Engineer: A methionine on a helix stands out in this site on the target, a PemK/MazF family toxin from a type II toxin-antitoxin system of Pseudomonadota. The binder is an antibody Fv.

Target: MKRGDFVTITMQGDFGKPRPALVIQANHFSESATVTVLPVTSTLVAAPLLRIKLQPEMENGLQKPSQVMIDKIMTVKREKVGPTFGRLDANVLVEVERCLALFLGIAK

Starting design: VH: QVQLVQSGAEVKKPGSSVKVSCKASGGTFTNYFIHWVRQAPGQGLEWIGRIFAKHDETNYNQKFKGRATITADKSTSTAYMELSSLRSEDTAVYYCARTHEKYLGLLGYWGQGTLVTVSS VL: QIQLTQSPSSLSASVGDRVTITCSASSSIDNVYWYQQKPGKAPKAWIYYTDNLLSGVPSRFSGSGSGTDYTLTISSLQPEDFATYYCQQGDYTSYTFGGGTKVEIK

Folding the sequences together gives this model.
């Protein structure tokens, strides 16, 4: 898996739906025991800078209008990460990176 | 118009492997998922997996993980499904299918099917 | 992995009959897709997003449902409708089909 990949994460028990998430850790850390991701939701809200809107596309593998959740960064064990099902457009990934840097207070 | 043409019928012995091809035309091959679905005689449809050729990305039904390998050759617009360690219960018609242009969960276009018979 | 259970597995009906086929999911899903398959032929896409007919599908077909329970209905069965019908759902990395419902001549 690589930075910018969409993967599923499984955080629930039996009958739990896989949740989409965006891999955001640098590729240098691809062998880590954990994976840092931004959750993806289909519950759409108006929150500029905290939600990046995505439409379904063949390349990203999303089946519904969705949002990347900038403020909900999480690190999960690799065993909780399912297969890659899509990839974020490189230009949109730059936007995600800018919003994340702003949220974390490392850019002005 | 989209067309998917599959390789011909095969007869295999238990323990061997089979590789079925699916040549796509009438669209940009790399822009769409190719799915593989099988149907045992008199039985229902069973999803095997899919590939997105542009990124060489695959997803598999857990039942077939470790036995099924889905690949694509972009230069020939051809997807392949290889199934190893064949058993008699793997006797089926194997279909390839392409996603619809608009309805991304829909298997919009189907190949003619390839009968694979596994017998002693 | 989500299981789809179709009911009945087969039925016999006469031309002009109203036919209803059900598809039940093991947990809530957003939509189902329906396929028609005639003997010796590949499946054909029939209904997308639960209730939308593909081009060329006769208006006597309809789909409905939500959550875990979905239906395909044929309001007045015609000779060309004798086939097997499959429901399907797809999530991000996992696709499942129902077991199929064979509609036969009575």
């Amino acid at each position: 898996m690589k930075r910018g990949d969409f993967v599923t994460i499984t955080m629930q028990g039996d009958f739990g739906k896989p949740r989409p998430a965006l891999v955001i850790q640098a590729n240098h850390f691809s062998e880590s025991a954990t994976v840092t991701v931004l959750p993806v939701t289909s519950t759409l809200v108006a929150a500029p800078l905290l939600r990046i809107k995505l439409q379904p596309e063949m390349e990203n593998g999303l089946q519904k209008p969705s949002q990347v959740m900038i403020d909900k960064i999480m690190t999960v064990k690799r065993e909780k990460v399912g297969p890659t099902f899509g990839r974020l457009d490189a230009n949109v990934l730059v936007e995600v990176e800018r919003c994340l840097a702003l949220f974390l207070g490392i850019a002005k | 118009q989209v067309q998917l043409v599959q390789s011909g019928a095969e007869v295999k012995k238990p323990g061997s492997s089979v590789k079925v091809s699916c040549k796509a035309s009438g669209g940009t091959f790399t822009n769409y998922f190719i799915h593989w679905v099988r149907q045992a005689p008199g039985q229902g449809l069973e999803w095997i997996g899919r590939i997105f050729a542009k990124h060489d990305e695959t997803n598999y039904n857990q039942k077939f993980k470790g036995r099924a390998t889905i690949t694509a050759d972009k230069s020939t617009s051809t997807a392949y499904m290889e199934l190893s360690s064949l058993r008699s219960e793997d006797t089926a018609v194997y279909y390839c299918a392409r996603t619809h242009e608009k309805y991304l969960g829909l298997l919009g276009y189907w190949g003619q099917g390839t009968l694979v018979t596994v017998s002693s | 992995q989500i299981q789809l259970t179709q009911s009945p597995s087969s039925l016999s009906a006469s031309v002009g009959d109203r036919v209803t086929i059900t598809c039940s999911a093991s947990s809530s899903i957003d939509n189902v897709y329906w396929y028609q398959q005639k003997p010796g032929k590949a499946p054909k896409a029939w209904i997308y997003y639960t209730d939308n007919l593909l081009s060329g599908v006769p208006s006597r077909f309809s789909g409905s449902g939500s959550g875990t329970d979905y239906t395909l209905t044929i309001s007045s069965l015609q000779p060309e409708d004798f086939a097997t019908y499959y429901c399907q759902q797809g999530d991000y990395t996992s696709y499942t089909f129902g077991g199929g419902t064979k509609v036969e001549i009575k």

Analyst: That methionine is M58, surrounded by HC Y32, F33, F52, T99 and L104. HC and LC mark the antibody's heavy and light chains, each numbered sequentially, and other residues belong to the target. All structures and outcomes here are computed predictions, untested by experiment.

Engineer: What happens with HC N31->K and LC G90->S?

Analyst: Predicted binding is improved, and both changes are carried forward. In CDR-L3, glycine only grazes Q63, whereas serine hydrogen-bonds to it. HC position 31 stays at the fringe of M58, and HC L104 shifts from P56 toward G61. The new bond is a plausible cause, though neither change is tested alone.

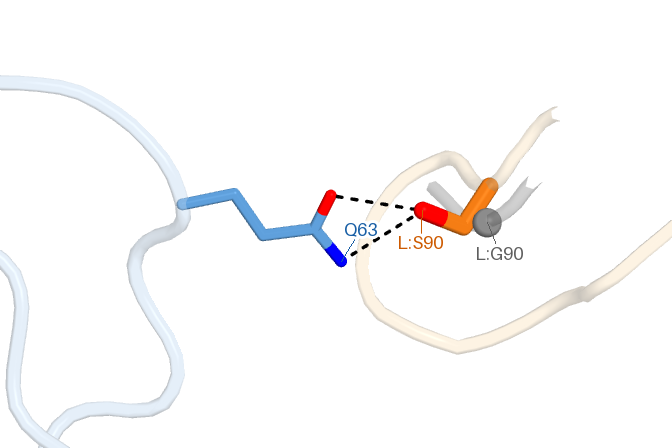
LC G90->S beside target Q63, with the old side chain gray, the new one orange and the target blue. In every panel, a dashed line is a polar contact in that particular model; some don't hold up in repeat predictions, and the text doesn't count them.

Engineer: And HC E57->I on top of those?

Analyst: The modelled interface improves greatly, making this the best design so far. The CDR-H2 glutamate gives up a salt bridge with R87, and isoleucine lies against T84, F85 and G86. The LC D91 backbone also gains a hydrogen bond to Q63. The patch around F85 seems to suit nonpolar packing better than a charge, which is costly to strip of water.

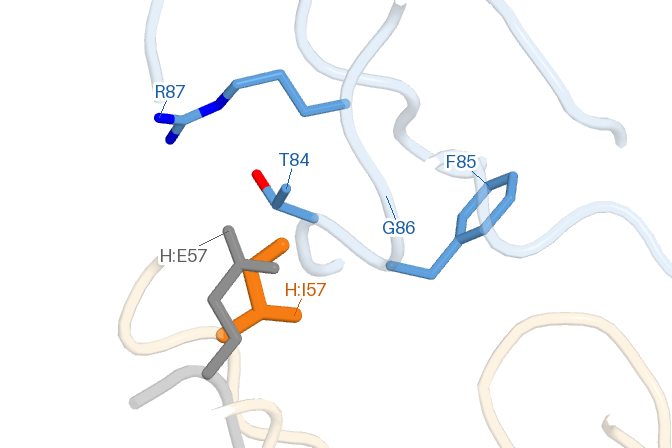
HC E57->I with target T84, F85, G86 and R87.

Engineer: How about HC H55->K with LC S90->Q?

Analyst: That variant is strongly disfavored by the calculation. Histidine rests against and hydrogen-bonds to both E59 and R87; lysine has only packing with E59 and a backbone hydrogen bond to R87. The glutamine bonds to Q63 through backbone, and LC D91 loses its bond there. Either disturbed polar network could be responsible.

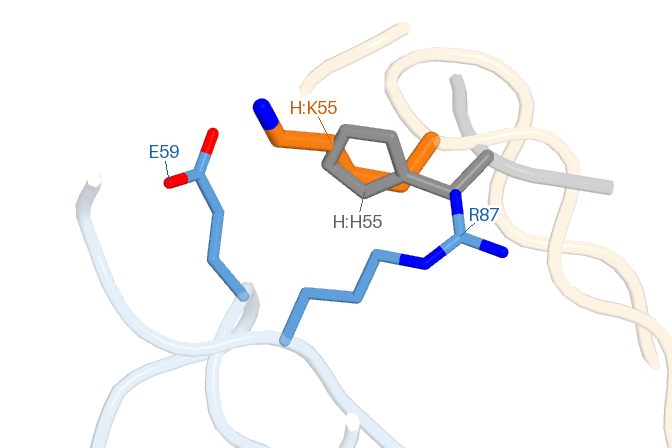
HC H55->K with target E59 and R87.

Engineer: What do HC N59->E and HC T99->Y do?

Analyst: They are predicted to impair binding severely. Asparagine hydrogen-bonds to the T84 backbone and threonine sits against M58, but the variant cannot be placed reliably on the target, so its contacts are unknown. A lost bond or crowding near M58 is only a guess.

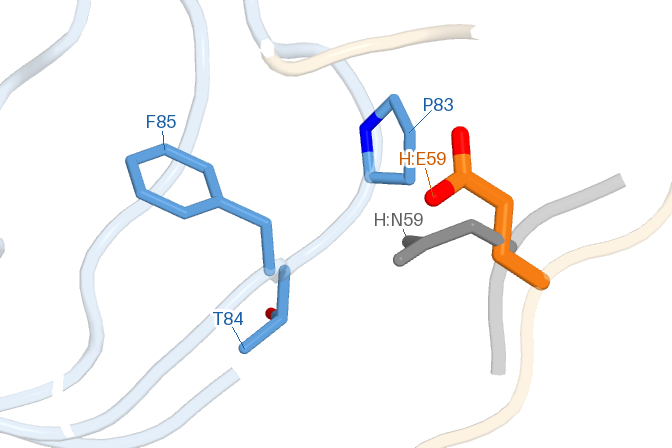
HC N59->E with target P83, T84 and F85.

Engineer: And LC Y92->H alone?

Analyst: Predicted binding is reduced. Both rings lie against P20, L62 and F85, so the contacts don't explain it. Perhaps the smaller, more polar histidine covers this hydrophobic patch less well.

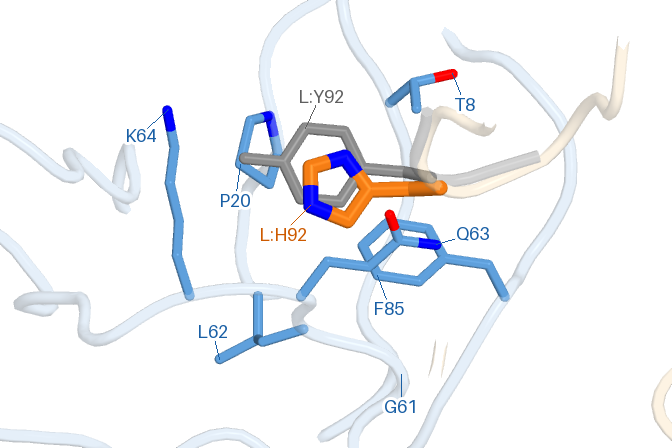
LC Y92->H with target residues including P20, L62 and F85.

Engineer: What about HC N59->W with HC H100->F?

Analyst: The modelled interface deteriorates sharply. Tryptophan merely brushes T84, without the backbone bond, and phenylalanine loses the histidine's faint contact with M58. HC H55 lets go of R87 and HC I57 of T84, although LC D30 gains a salt bridge with K17. The bulky indole may unsettle CDR-H2, but the two effects cannot be separated.

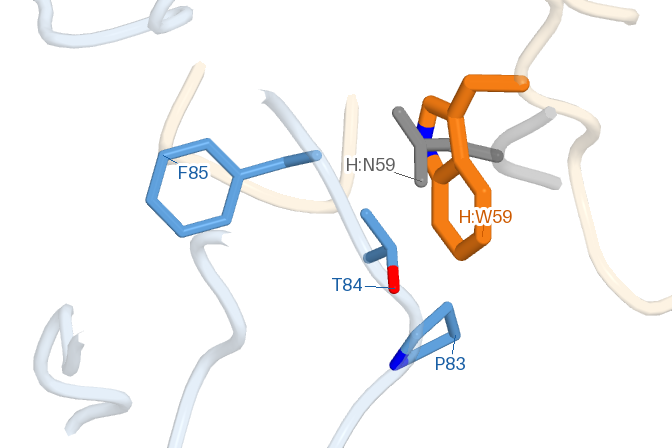
HC N59->W with target P83, T84 and F85.

Engineer: How do HC L104->Y and LC T93->S fare?

Analyst: Together they are predicted to diminish binding. The CDR-H3 leucine covers M58, G61 and Q63, while tyrosine lies over target P56, E57 and M58. Serine, lacking threonine's methyl group, scarcely reaches P83 and F85. Either the shifted or the thinned packing could outweigh a new contact between LC Y92 and T8 of the target.

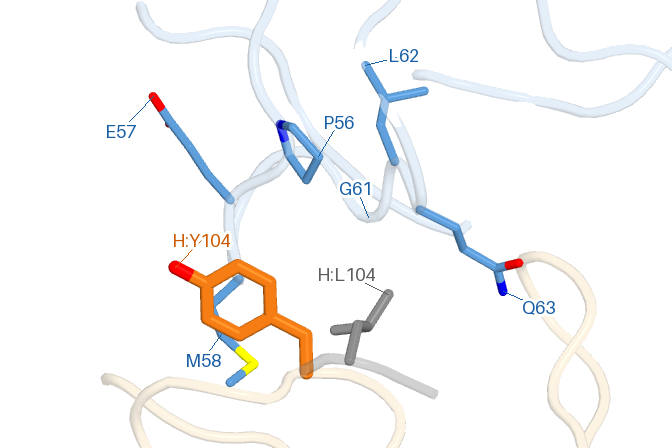
HC L104->Y with target P56, E57, M58, G61, L62 and Q63.

Engineer: And HC F52->Y?

Analyst: Predicted binding is essentially unchanged, so phenylalanine stays. Either ring rests on M58 and E59, although HC K54 loses its packing against E59 in the variant. The added hydroxyl appears to offer little.

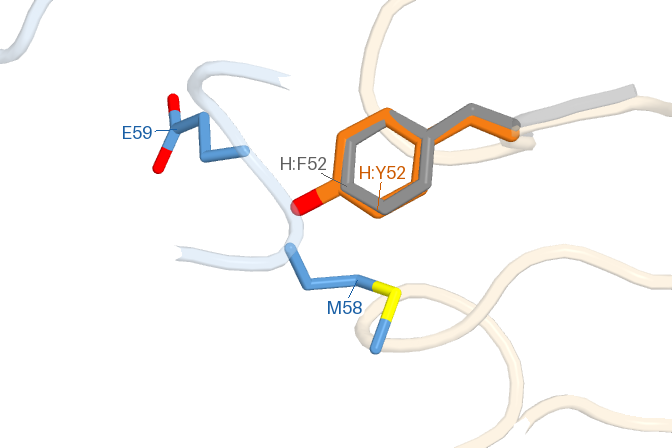
HC F52->Y with target M58 and E59.

Engineer: What does HC R50->S do?

Analyst: It is heavily disfavored by the calculation. Arginine only skims F85, and serine makes no lasting target contact, a difference too small to explain the result. Arginine might help hold the neighboring antibody loops in shape.

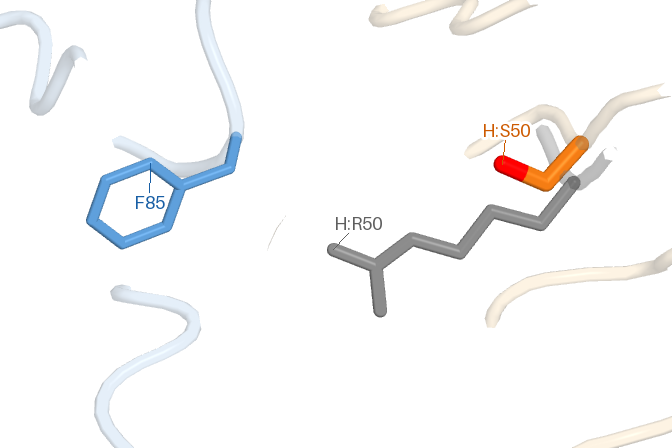
HC R50->S with target F85.

Engineer: And HC N59->Y with HC L104->W?

Analyst: Predicted binding is greatly reduced. Tyrosine trades the T84 backbone bond for packing against P83, a contact that LC T93 loses. Tryptophan keeps M58 but leaves G61 and Q63 for target P56 and E57, as tyrosine does there. All three variants replacing HC N59 fare badly, which suggests its small amide matters, though each carries a second change.

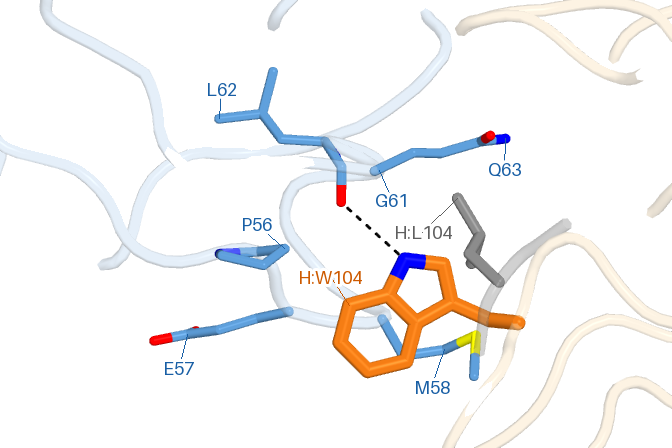
HC L104->W with target P56, E57, M58, G61, L62 and Q63.

Engineer: How about LC T93->K?

Analyst: It is predicted to impair binding substantially. Threonine fits against P83 and F85; lysine keeps P83 and reaches T8 but leaves F85. Serine also loosens that contact, so a compact, branched side chain probably suits this spot beside the aromatic ring.

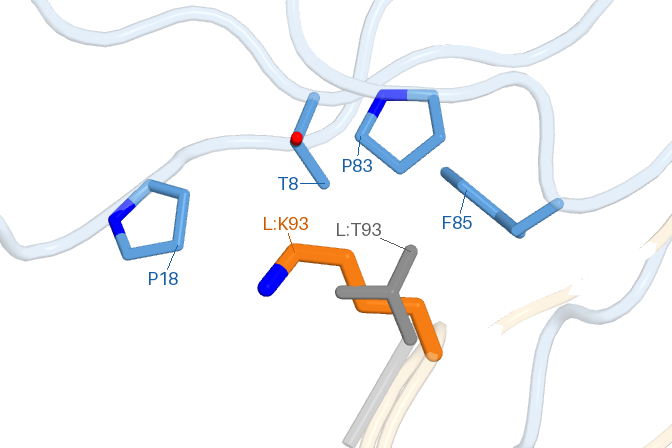
LC T93->K with target T8, P18, P83 and F85.

Engineer: What about HC T99->S?

Analyst: Predicted binding stays about the same, and threonine is retained. Both side chains contact M58, so the methyl group seems dispensable here. Elsewhere, LC Y92 picks up T8 and LC D30 loses packing against K64.

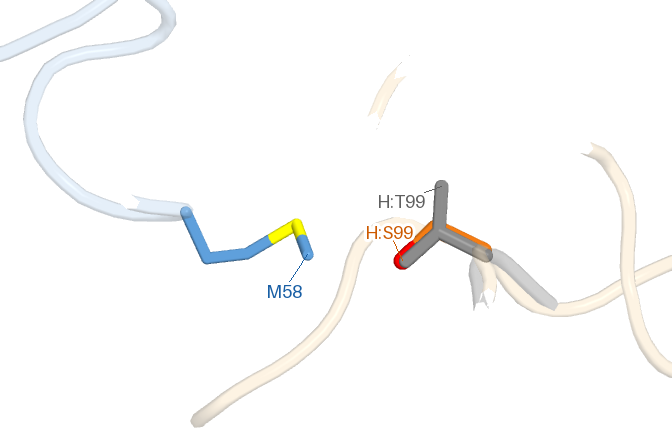
HC T99->S with target M58.

Engineer: And HC R50->Y?

Analyst: The modelled interface deteriorates badly. In place of arginine's glancing contact with F85, tyrosine hydrogen-bonds to the T84 backbone, while HC N59 loses its own bond there and leans on P83. Since serine also fares poorly without that exchange, the likelier common cause is losing arginine's shape or charge.

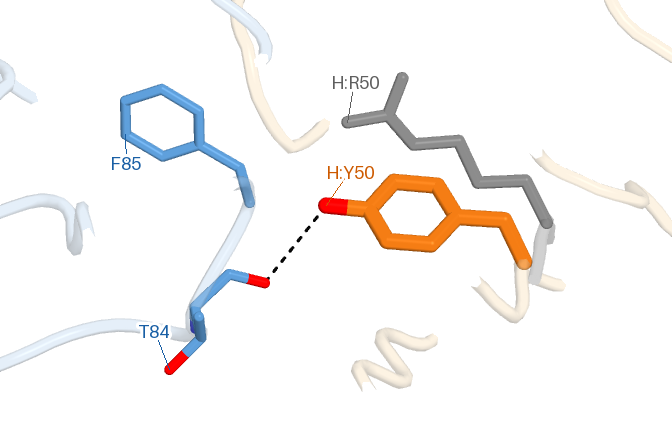
HC R50->Y with target T84 and F85.

Engineer: What happens with HC F33->W and HC G105->P?

Analyst: The pair is predicted to boost binding, and this becomes the best design so far. In CDR-H1, tryptophan keeps phenylalanine's packing against M58, reaches F85 and hydrogen-bonds to the M58 backbone, as its ring NH allows. In CDR-H3, proline settles against Q63, which glycine hardly meets, and may stiffen the loop. Either change or both could supply the gain.

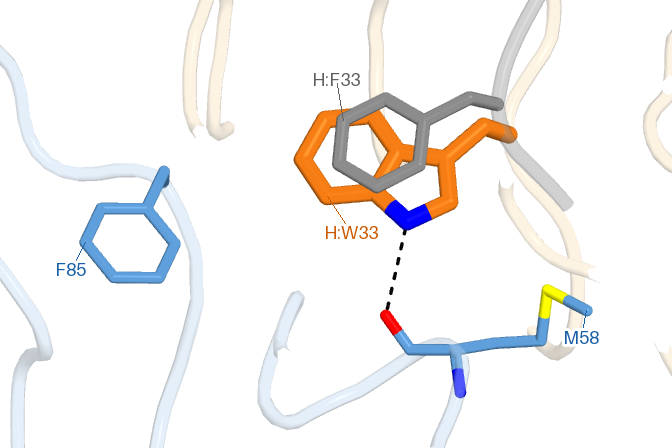
HC F33->W with target M58 and F85.

Engineer: And HC K102->V with LC D30->P?

Analyst: Predicted binding is sharply reduced. HC position 102 is marginal to M58 either way, but proline in CDR-L1 removes the salt bridge with K64. HC W33 also loses its M58 packing and HC H55 its bond to R87, while LC Y92 gains L62. The missing salt bridge is a reasonable suspect, though no variant isolates it.

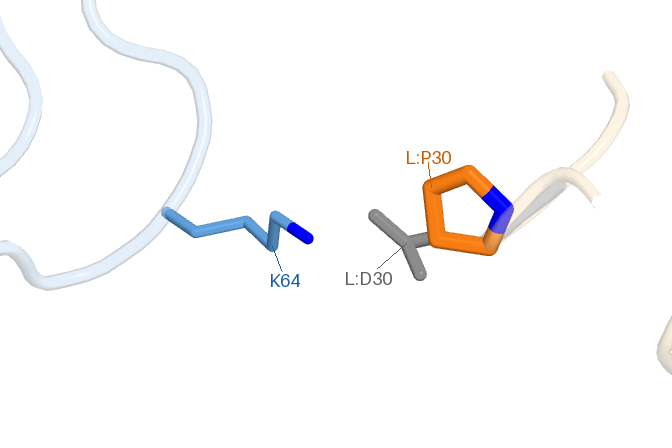
LC D30->P with target K64.

Engineer: Which design ranks highest overall?

Analyst: The one combining HC N31->K, F33->W, E57->I and G105->P with LC G90->S. Its predicted binding is greatly improved over the start, and its interface is modelled with confidence.

Final design: VH: QVQLVQSGAEVKKPGSSVKVSCKASGGTFTKYWIHWVRQAPGQGLEWIGRIFAKHDITNYNQKFKGRATITADKSTSTAYMELSSLRSEDTAVYYCARTHEKYLPLLGYWGQGTLVTVSS VL: QIQLTQSPSSLSASVGDRVTITCSASSSIDNVYWYQQKPGKAPKAWIYYTDNLLSGVPSRFSGSGSGTDYTLTISSLQPEDFATYYCQQSDYTSYTFGGGTKVEIK

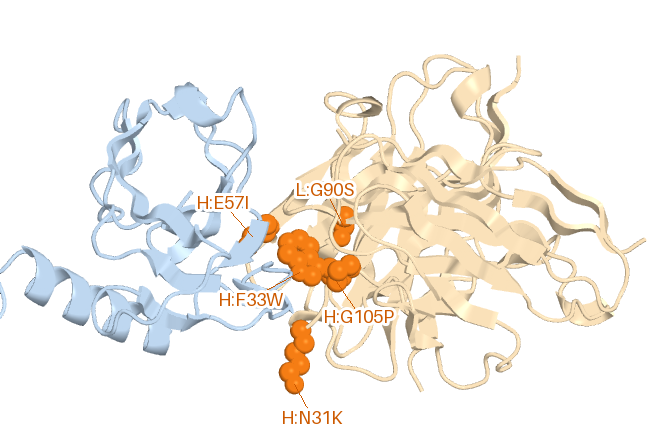
The whole final complex, with the target pale blue, the binder pale orange and side chains that differ from the start as orange spheres.

Engineer: So what does this target want from a binder?

Analyst: The predictions favor enclosing M58 with aromatic rings at HC 32, 33 and 52, a small side chain at HC 99 and leucine at HC 104. Around F85 they favor close packing from HC I57, LC Y92 and LC T93, with the isoleucine giving the clearest single gain.

Polar partners complete the preferred interface: HC K54 for E59, HC H55 for E59 and R87, HC N59 for the T84 backbone, and LC D30 for K64. Target Q63 takes hydrogen bonds from LC S90 and the LC D91 backbone, with HC P105 alongside.

The calculations argue against replacing HC R50, despite its slight contact, and against histidine at LC 92 or lysine at LC 93. With less certainty, because those changes come in pairs, they also disfavor large rings at HC 59, 99 or 104 and giving up HC H55 or LC D30.